User: The target is a DUF1735 domain-containing protein from a Flavobacteriales bacterium.

Target sequence: MLKNSFYFLIFILLLGCKKDDENLFSISIESTSPTSLIEFSENIMVRINYEHPDGYVGFYNPDYLSLEVKDSRLENADYYHLIPINPPNQNLSTSGNILIEIDAPFVLGNGLTETLTYSIRIQDREMKWSNAISTPSIVVTKQ

Starting binder sequence: EEEEELSEEEEAELAPYPGARAYYYISELGIRRIRVFYGGKSYSTSSFAKALRLLRALRARAAQ

Predicted structure:
């Protein structure tokens, strides 16, 4: 009993000695506007904050689509080029603000209104995705 | 406003949407967009894939 518990404890301690170098690339939503609109009338503006421990976000090359926006009503996400906002400096940690403009949503089905959210992720220079964040509910009304 | 024609492949993808027209343009903010004409109205979207999604929804409304 004690010998088996000792080996199990040692195994747990060895697993705990792995470097904690998980991707600390994180984003959060500052604002979303509007949250109620007539279809086609105005684009959705989402302001996000990002933090990255040792790099910057996005690529200058437009072939790299580093912004993922998923409409909750759809099966698949849409991908966009994210223009780098702040080039890396000598600091090992970066943080900043990104304004995302999403095309005005429209009613997809047969109803007069639909409620949706957008799920957003962004990608760093090493092709690693941030956490996913979700907008508040957005109500779109048919014209 | 400077207009850019769709590619041949893009034009072919409009075939399911009778009377649809579209072209690329640069907005007043300097952003490349697509203007879509369908059913007597015009729309603006950020990509050709979104333009097709829009046309599919508009066609479905017309069929009801």
């Amino acid at each position: 009993m004690l010998k088996n518990s000792f080996y199990f404890l040692i195994f747990i301690l060895l697993l705990g000695c792995k470097k904690d170098d998980e991707n600390l690339f994180s984003i959060s939503i500052e604002s979303t506007s509007p949250t109620s609109l007539i279809e086609f009338s105005e684009n959705i503006m989402v302001r996000i904050n990002y933090e990255h421990p040792d790099g910057y976000v996005g690529f200058y090359n437009p072939d790299y689509l580093s912004l993922e926006v998923k409409d909750s009503r759809l099966e698949n996400a849409d991908y966009y080029h994210l223009i780098p906002i702040n080039p890396p400096n000598q600091n090992l940690s970066t943080s900043g603000n990104i304004l995302i403009e999403i095309d005005a949503p429209f009613v997809l089905g047969n109803g007069l209104t639909e409620t949706l959210t957008y799920s957003i992720r962004i990608q760093d220079r090493e092709m690693k995705w941030s956490n996913a964040i979700s907008t508040p509910s957005i109500v779109v009304t048919k014209q | 406003e400077e207009e850019e024609e769709l590619s041949e492949e893009e034009e072919a993808e409009l075939a399911p949407y009778p009377g649809a027209r579209a072209y690329y343009y640069i907005s007043e903010l300097g952003i490349r967009r697509i203007r879509v004409f369908y059913g007597g109205k015009s729309y603006s979207t950020s990509s050709f894939a979104k333009a097709l999604r829009l046309l599919r929804a508009l066609r479905a409304r017309a069929a009801q």

Reply: Everything said here about binding is inferred from predicted structures, with nothing measured.

User: The first step mutates the binder with R33K and R61W. R33 forms a salt bridge with the target's D103, while R61 pairs with its E39, hydrogen bonds to its V107 backbone and lies against K142. Does this improve predicted binding?

Reply: No, it makes predicted binding far worse, and the model finds no reliable pose. Lysine keeps the charge at 33, but tryptophan cannot form a salt bridge, so losing the E39 pairing is a plausible cause.

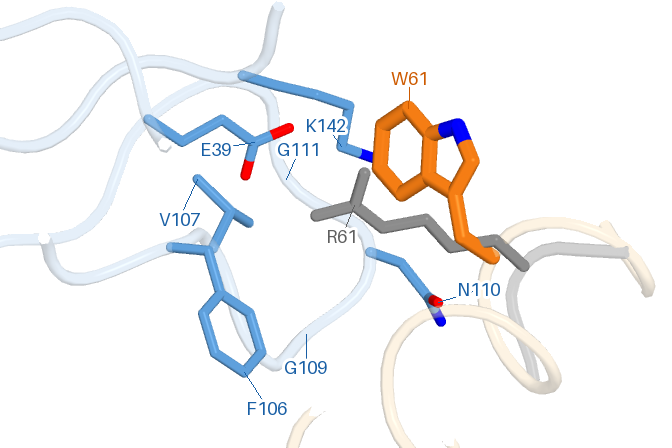
R61W, overlaid on the earlier pose near the target's E39, V107 and K142, with the old side chain gray, the new one orange and target residues blue. Only one of the repeated predictions is pictured each time, with dashes for its possible hydrogen bonds; the text goes by what most predictions agree on, which may be fewer bonds.

User: Rate K41Y, S46E and R53F: helps, hurts, or neutral? K41 grazes the target's Q143, S46 hydrogen bonds to its D103 through backbone and side chain, and R53 rests on its L74 and pairs with D78.

Reply: Hurts, in the prediction, and the binder's placement becomes uncertain. Adding an acid beside D103 and removing a positive charge beside D78 probably both suit this acidic patch poorly.

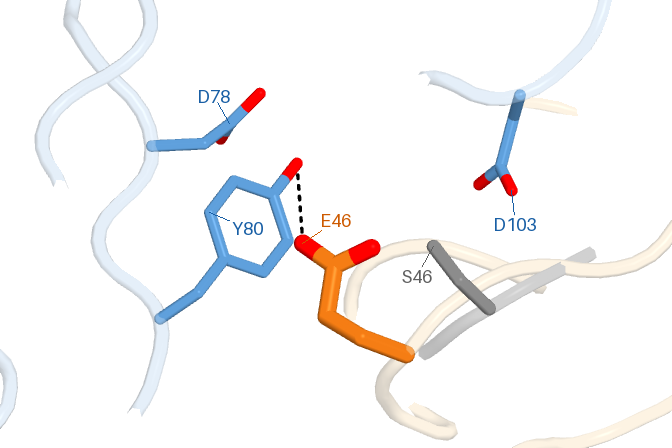
S46E with the target's D78, Y80 and D103.

User: Quick sanity check on E28A, S46L, K50A and A51I: gain, loss, or wash? E28 and A51 have no lasting target contact, S46 bonds to D103, and K50 touches the target's D78, hydrogen bonds to its Y80 and pairs with D103.

Reply: A predicted loss, with a shifted pose. L46 keeps the backbone bond and lies against Y80 and D103, but lacks serine's hydroxyl. A50 falls out of contact, and A28 and I51 make none. The missing polar bonds likely outweigh leucine's packing.

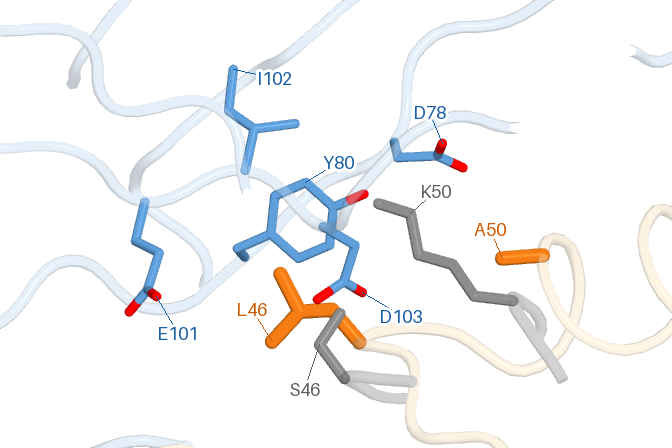
S46L and K50A with the target's D78, Y80 and D103.

User: Do I31Q, Y43F and R61N improve predicted binding? I31 sits clear of the target, Y43 leans on the target's F40, and R61 holds E39 and V107.

Reply: No, the prediction is far worse, with no trustworthy pose. Phenylalanine keeps the ring at 43, whereas asparagine is short and uncharged, so I suspect position 61, though it is not tested alone.

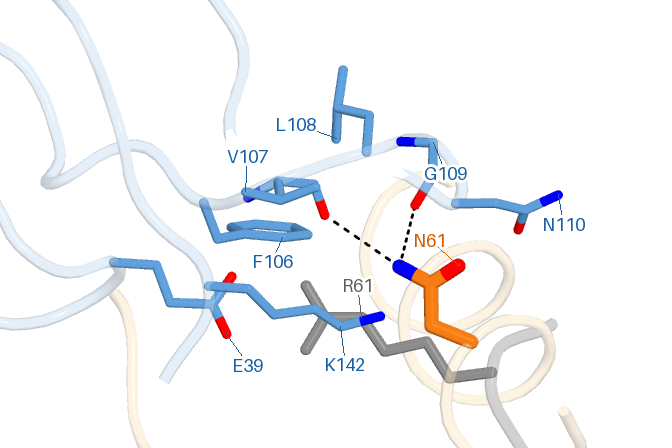
R61N with the target's E39, V107 and K142.

User: How would you rate R33L, Y43F, K50H and R61H? R33 and K50 pair with the target's D103, Y43 touches its F40, and R61 pairs with its E39.

Reply: They hurt predicted binding badly, and no dependable pose emerges. Histidine is mostly uncharged at neutral pH, so this step probably strips much of the positive charge facing the target's acids.

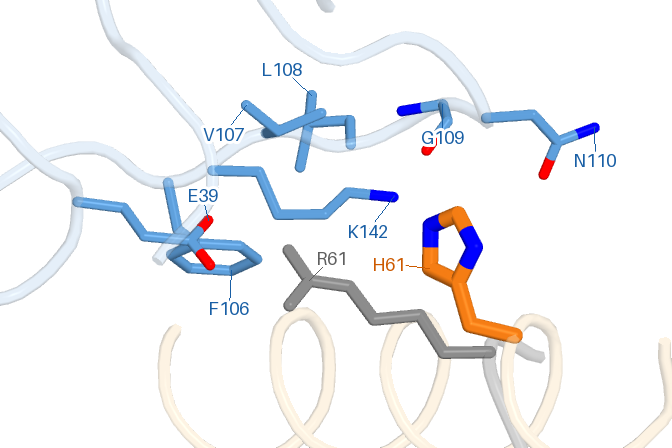
R61H, overlaid on the earlier pose, with the target's E39, V107 and K142.

User: Is T45V a gain, loss, or wash? T45, on the binder's third strand, only brushes the target's D103.

Reply: A predicted gain, so T45V carries forward. V45 still only brushes D103, while the binder's R53 picks up contact with the target's L108. Valine swaps a hydroxyl for a methyl and favors strands, so it may steady the binder, but the contacts offer little explanation.

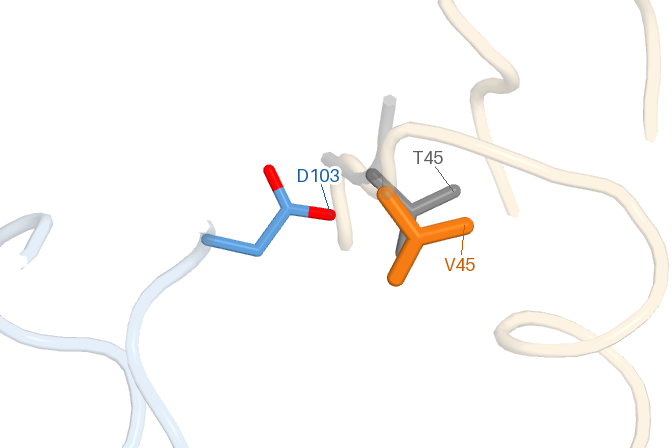
T45V beside the target's D103.

User: Do K50H and R53H improve on the best design so far? K50 bonds to the target's Y80 and D103, and R53 pairs with its D78 while lying across L74, F106 and L108.

Reply: No, they make predicted binding worse. H50 touches and hydrogen bonds to D78, H53 retains only L74, and the binder's S46 now meets Y80. The salt bridges at these positions vanish, suggesting that histidine lacks the necessary reach and charge.

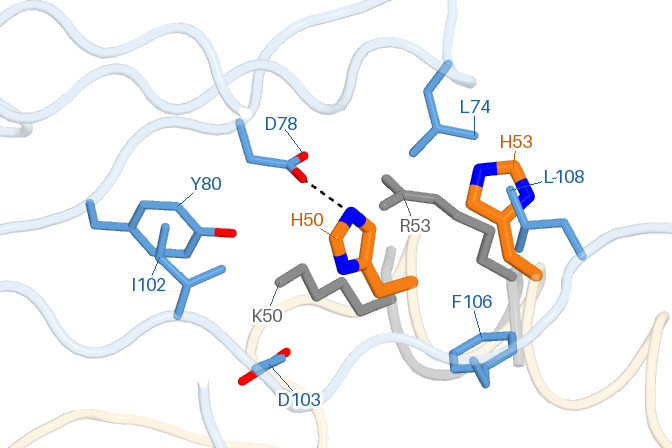
K50H and R53H with the target's L74, D78, Y80 and D103.

User: Rate I31E and R33E, on the binder's second strand. I31 has no regular contact, and R33 pairs with the target's D103.

Reply: They help in the prediction, and both are kept. Neither glutamate settles against the target, and R53 loses L108. The contacts don't explain the gain, but the salt bridge from position 33 appears dispensable in this pose.

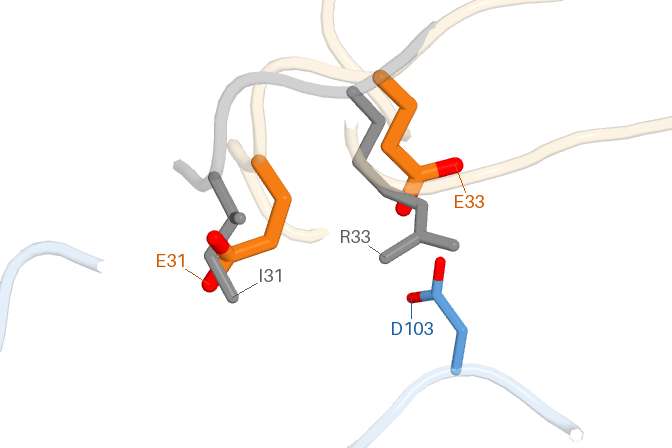
R33E and I31E near the target's D103.

User: Quick check on R53H, L54V and Q64R: gain, loss, or wash? R53 contacts the target's L74 and D78, L54 nestles against its F40 and F106, and Q64 hydrogen bonds to its N110.

Reply: A large predicted loss, leaving the pose unresolved. Histidine likely gives up the D78 salt bridge, and the smaller valine may leave a gap beside the aromatic rings.

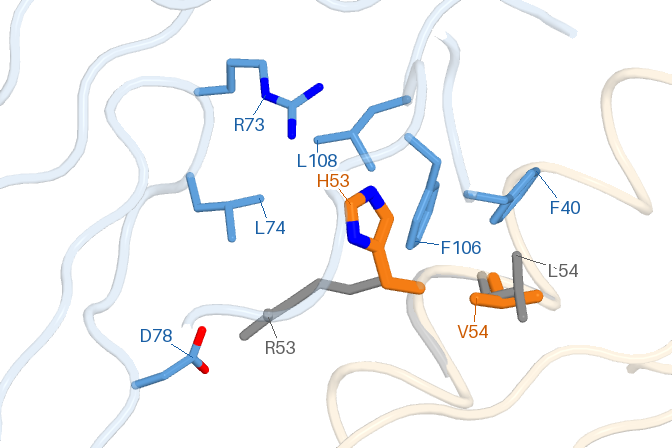
R53H and L54V, overlaid on the earlier pose, with the target's F40, L74, D78 and F106.

User: Do S46G, K50Y, L54N and A57L improve predicted binding? S46 and K50 hold the target's D103, with K50 also bonding to Y80. L54 touches its F40 and F106, and A57 touches F106.

Reply: No, the predicted result is far worse, and the model cannot place the binder reliably. The hydroxyl and charge that suit D103 are gone, and polar asparagine faces a hydrophobic patch. Any of these could contribute.

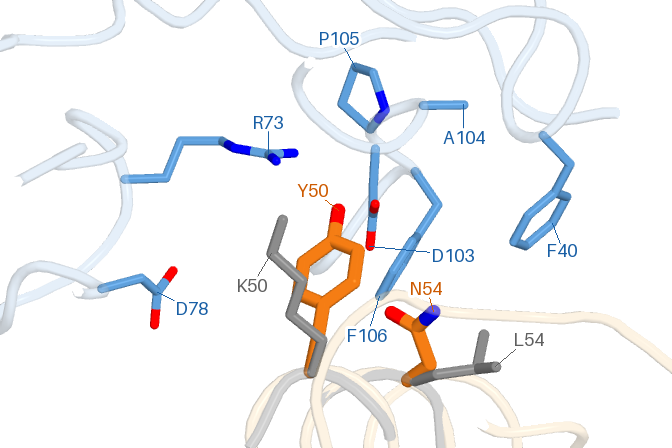
K50Y and L54N, overlaid on the earlier pose, with the target's F40, D78, D103 and F106.

User: Where do S46R, K50H, R53E and Q64T fall: helpful, harmful, or neutral? The old residues bond to the target's D103, Y80 and D103, D78, and N110, respectively.

Reply: Very harmful, by the prediction, with no convincing pose. E53 would put like charges together at D78, and arginine may be too bulky for the place serine fills.

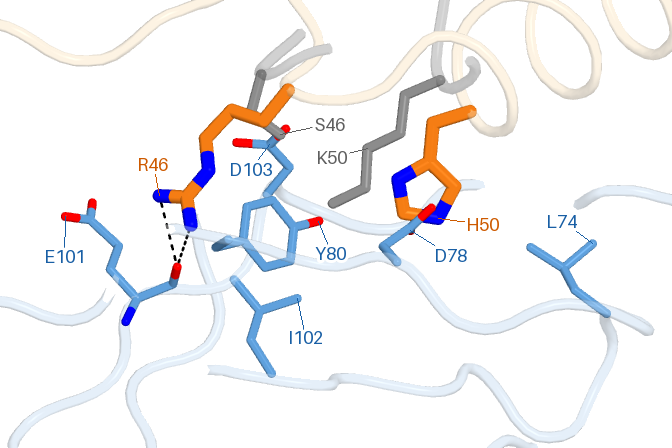
S46R and K50H with the target's D78, Y80 and D103.

User: Gain, loss, or wash for E33R, S42E, A49V and L54I? E33, S42 and A49 make no lasting target contact, while L54 rests on the target's F40 and F106.

Reply: A predicted gain, and all four carry forward. The pose shifts: the restored R33 pairs with the target's E101 and D103, I54 keeps only F40, and E42 and V49 stay out of contact. The binder's L29 reaches L99, V45 presses against D103, and S44 makes a backbone hydrogen bond to the target's N43. R53 leaves L74, and R61 leaves K142. Closer contact along the binder's strands may explain the gain, but no single mutation can be credited.

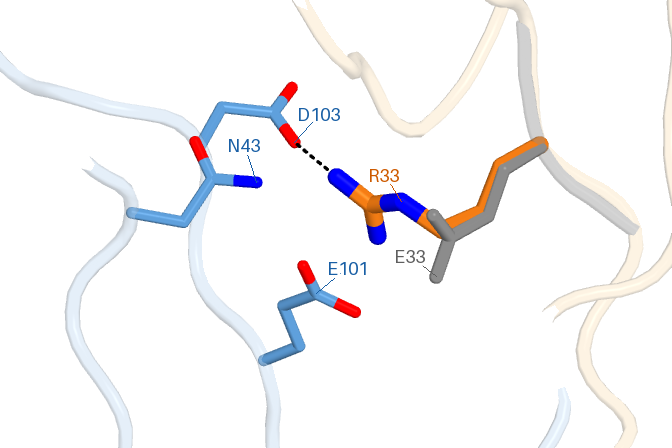
E33R, with the old binder overlaid on the new pose, near the target's N43, E101 and D103.

User: Do L29M, L58N and R61P improve on the best design so far? L29 touches the target's L99, L58 and R61 lie against its F40, and R61 also bonds to E39 and V107.

Reply: No, predicted binding is far worse. M29 only skims I83 and L99, N58 skims Q143, and P61 loses the target altogether. The binder's K50 trades its D78 salt bridge for packing against D103 and R53 moves onto F40, while V45 and S46 lose packing. Proline probably disturbs the helix as well as removing arginine's bonds.

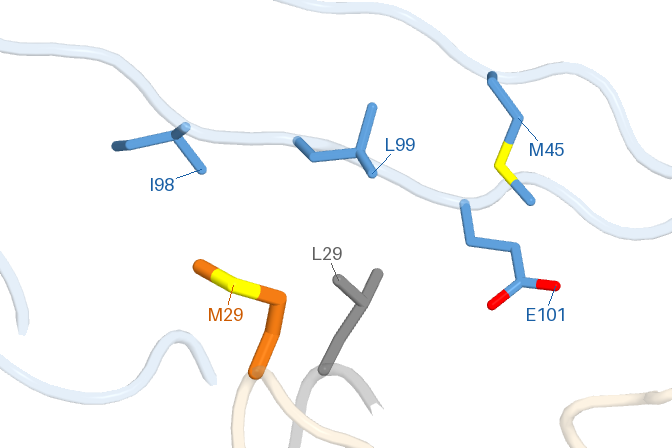
L29M with the target's M45, L99 and E101.

User: Rate L29K and R61K. L29 sits against the target's L99, and R61 engages its E39, F40 and V107.

Reply: They hurt the prediction greatly, and the pose becomes unreliable. Charge alone may be insufficient at 61, since lysine lacks arginine's flat, branched hydrogen-bonding tip. A charge beside L99 could also be responsible.

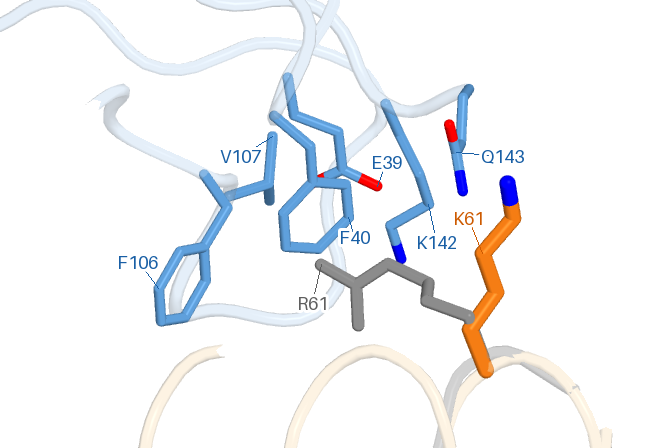
R61K, overlaid on the earlier pose, with the target's E39, F40 and V107.

User: Quick sanity check on Y17F, A20V and L58I? Y17 and A20 are loop residues without steady target contact, and L58 touches the target's F40.

Reply: A predicted gain, and all three are kept. I58 stays on F40, F17 and V20 remain out of contact, and the binder's R61 returns to K142. Isoleucine may fit the ring better, or the loop mutations may help the fold.

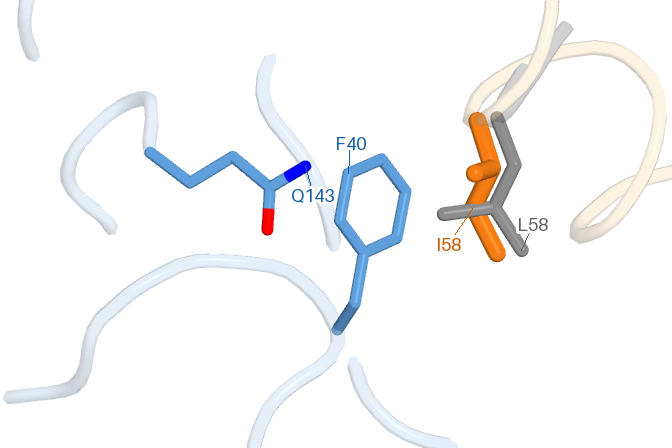
L58I with the target's F40 and Q143.

User: Does L29Q improve predicted binding? L29 still rests on the target's L99.

Reply: No, it is predicted to be roughly neutral, so leucine stays. Q29 also lies against L99, and the binder's R33 adds a hydrogen bond to the E101 backbone. This contact seems to tolerate an uncharged polar side chain of similar size.

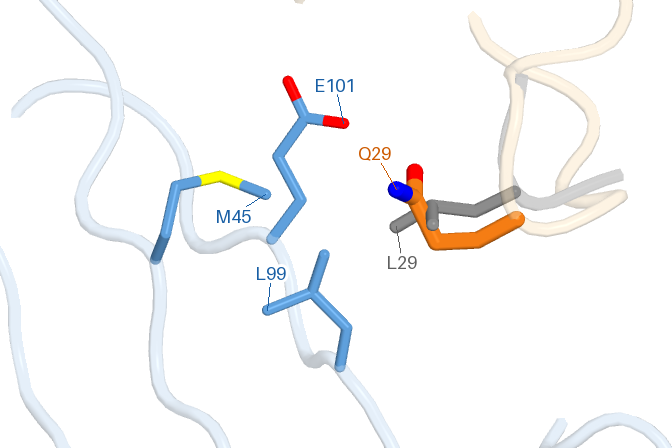
L29Q with the target's M45, L99 and E101.

User: Rate E31L and V45A. E31 sits near the like charge of the target's E101, and V45 presses on its D103.

Reply: They hurt predicted binding severely. L31 finds the target's I83, but A45 hardly reaches D103, the binder's S44 loses its backbone bond to N43, and R61 leaves F40. Removing a repulsion is evidently not enough, perhaps because alanine supports the strand less well than valine.

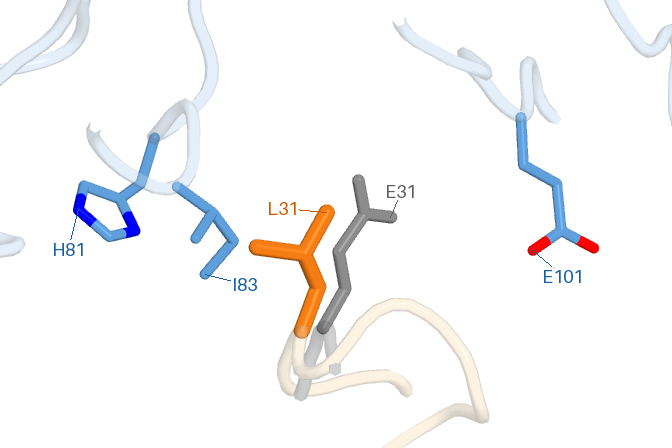
E31L with the target's H81, I83 and E101.

User: Gain, loss, or wash for L29W, V45N, I58W and R61H? L29 touches the target's L99, V45 its D103 and I58 its F40, while R61 contacts E39, F40, V107 and K142.

Reply: A large predicted loss, without a credible pose. The tryptophans may crowd the interface, asparagine is a poor strand former, and histidine is unlikely to reproduce arginine's bonds.

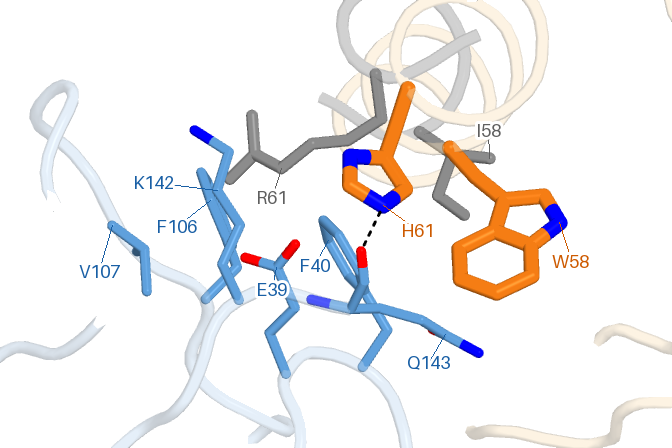
R61H and I58W with the target's E39, F40, F106 and V107.

User: Which design is best overall, and what does this target want from a binder?

Reply: The best carries I31E, S42E, T45V, A49V, L54I, Y17F, A20V and L58I, with position 33 back to arginine. It is predicted to bind far better than the start, with a confidently modelled interface.

Final sequence: EEEEELSEEEEAELAPFPGVRAYYYISELGERRIRVFYGGKEYSVSSFVKALRILRAIRARAAQ

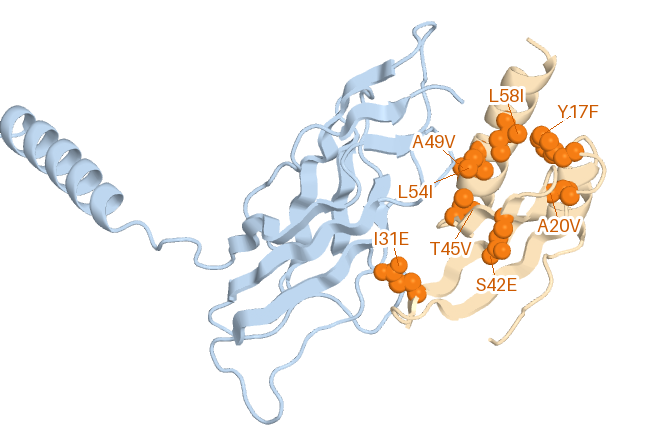
The final complex, with the target pale blue, the binder pale orange and side chains that differ from the start as orange spheres.

The predictions favor hydrophobic cover for the target's F40, supplied by the binder's Y43, I54, A57 and I58, with A57 also touching F106. Beside that patch they favor arginine at 61, reaching E39 and the V107 backbone. Every step replacing it fares far worse, though always with other mutations present.

Along the target's acidic stretch, they favor K50 for D78 and Y80, a small hydrogen-bonding S46 for D103, and valine at 45, next to the backbone bond from S44 to the target's N43. R33 suits E101 and D103 in the final pose, although an earlier pose does well without it. Position 29 accepts leucine or glutamine against L99.

They argue against removing the positive charges at 50, 53 and 61, placing acids at 46 or 53, and putting polar or very bulky residues against F40. Most of these warnings come from combined mutations, so they describe patterns more firmly than individual effects.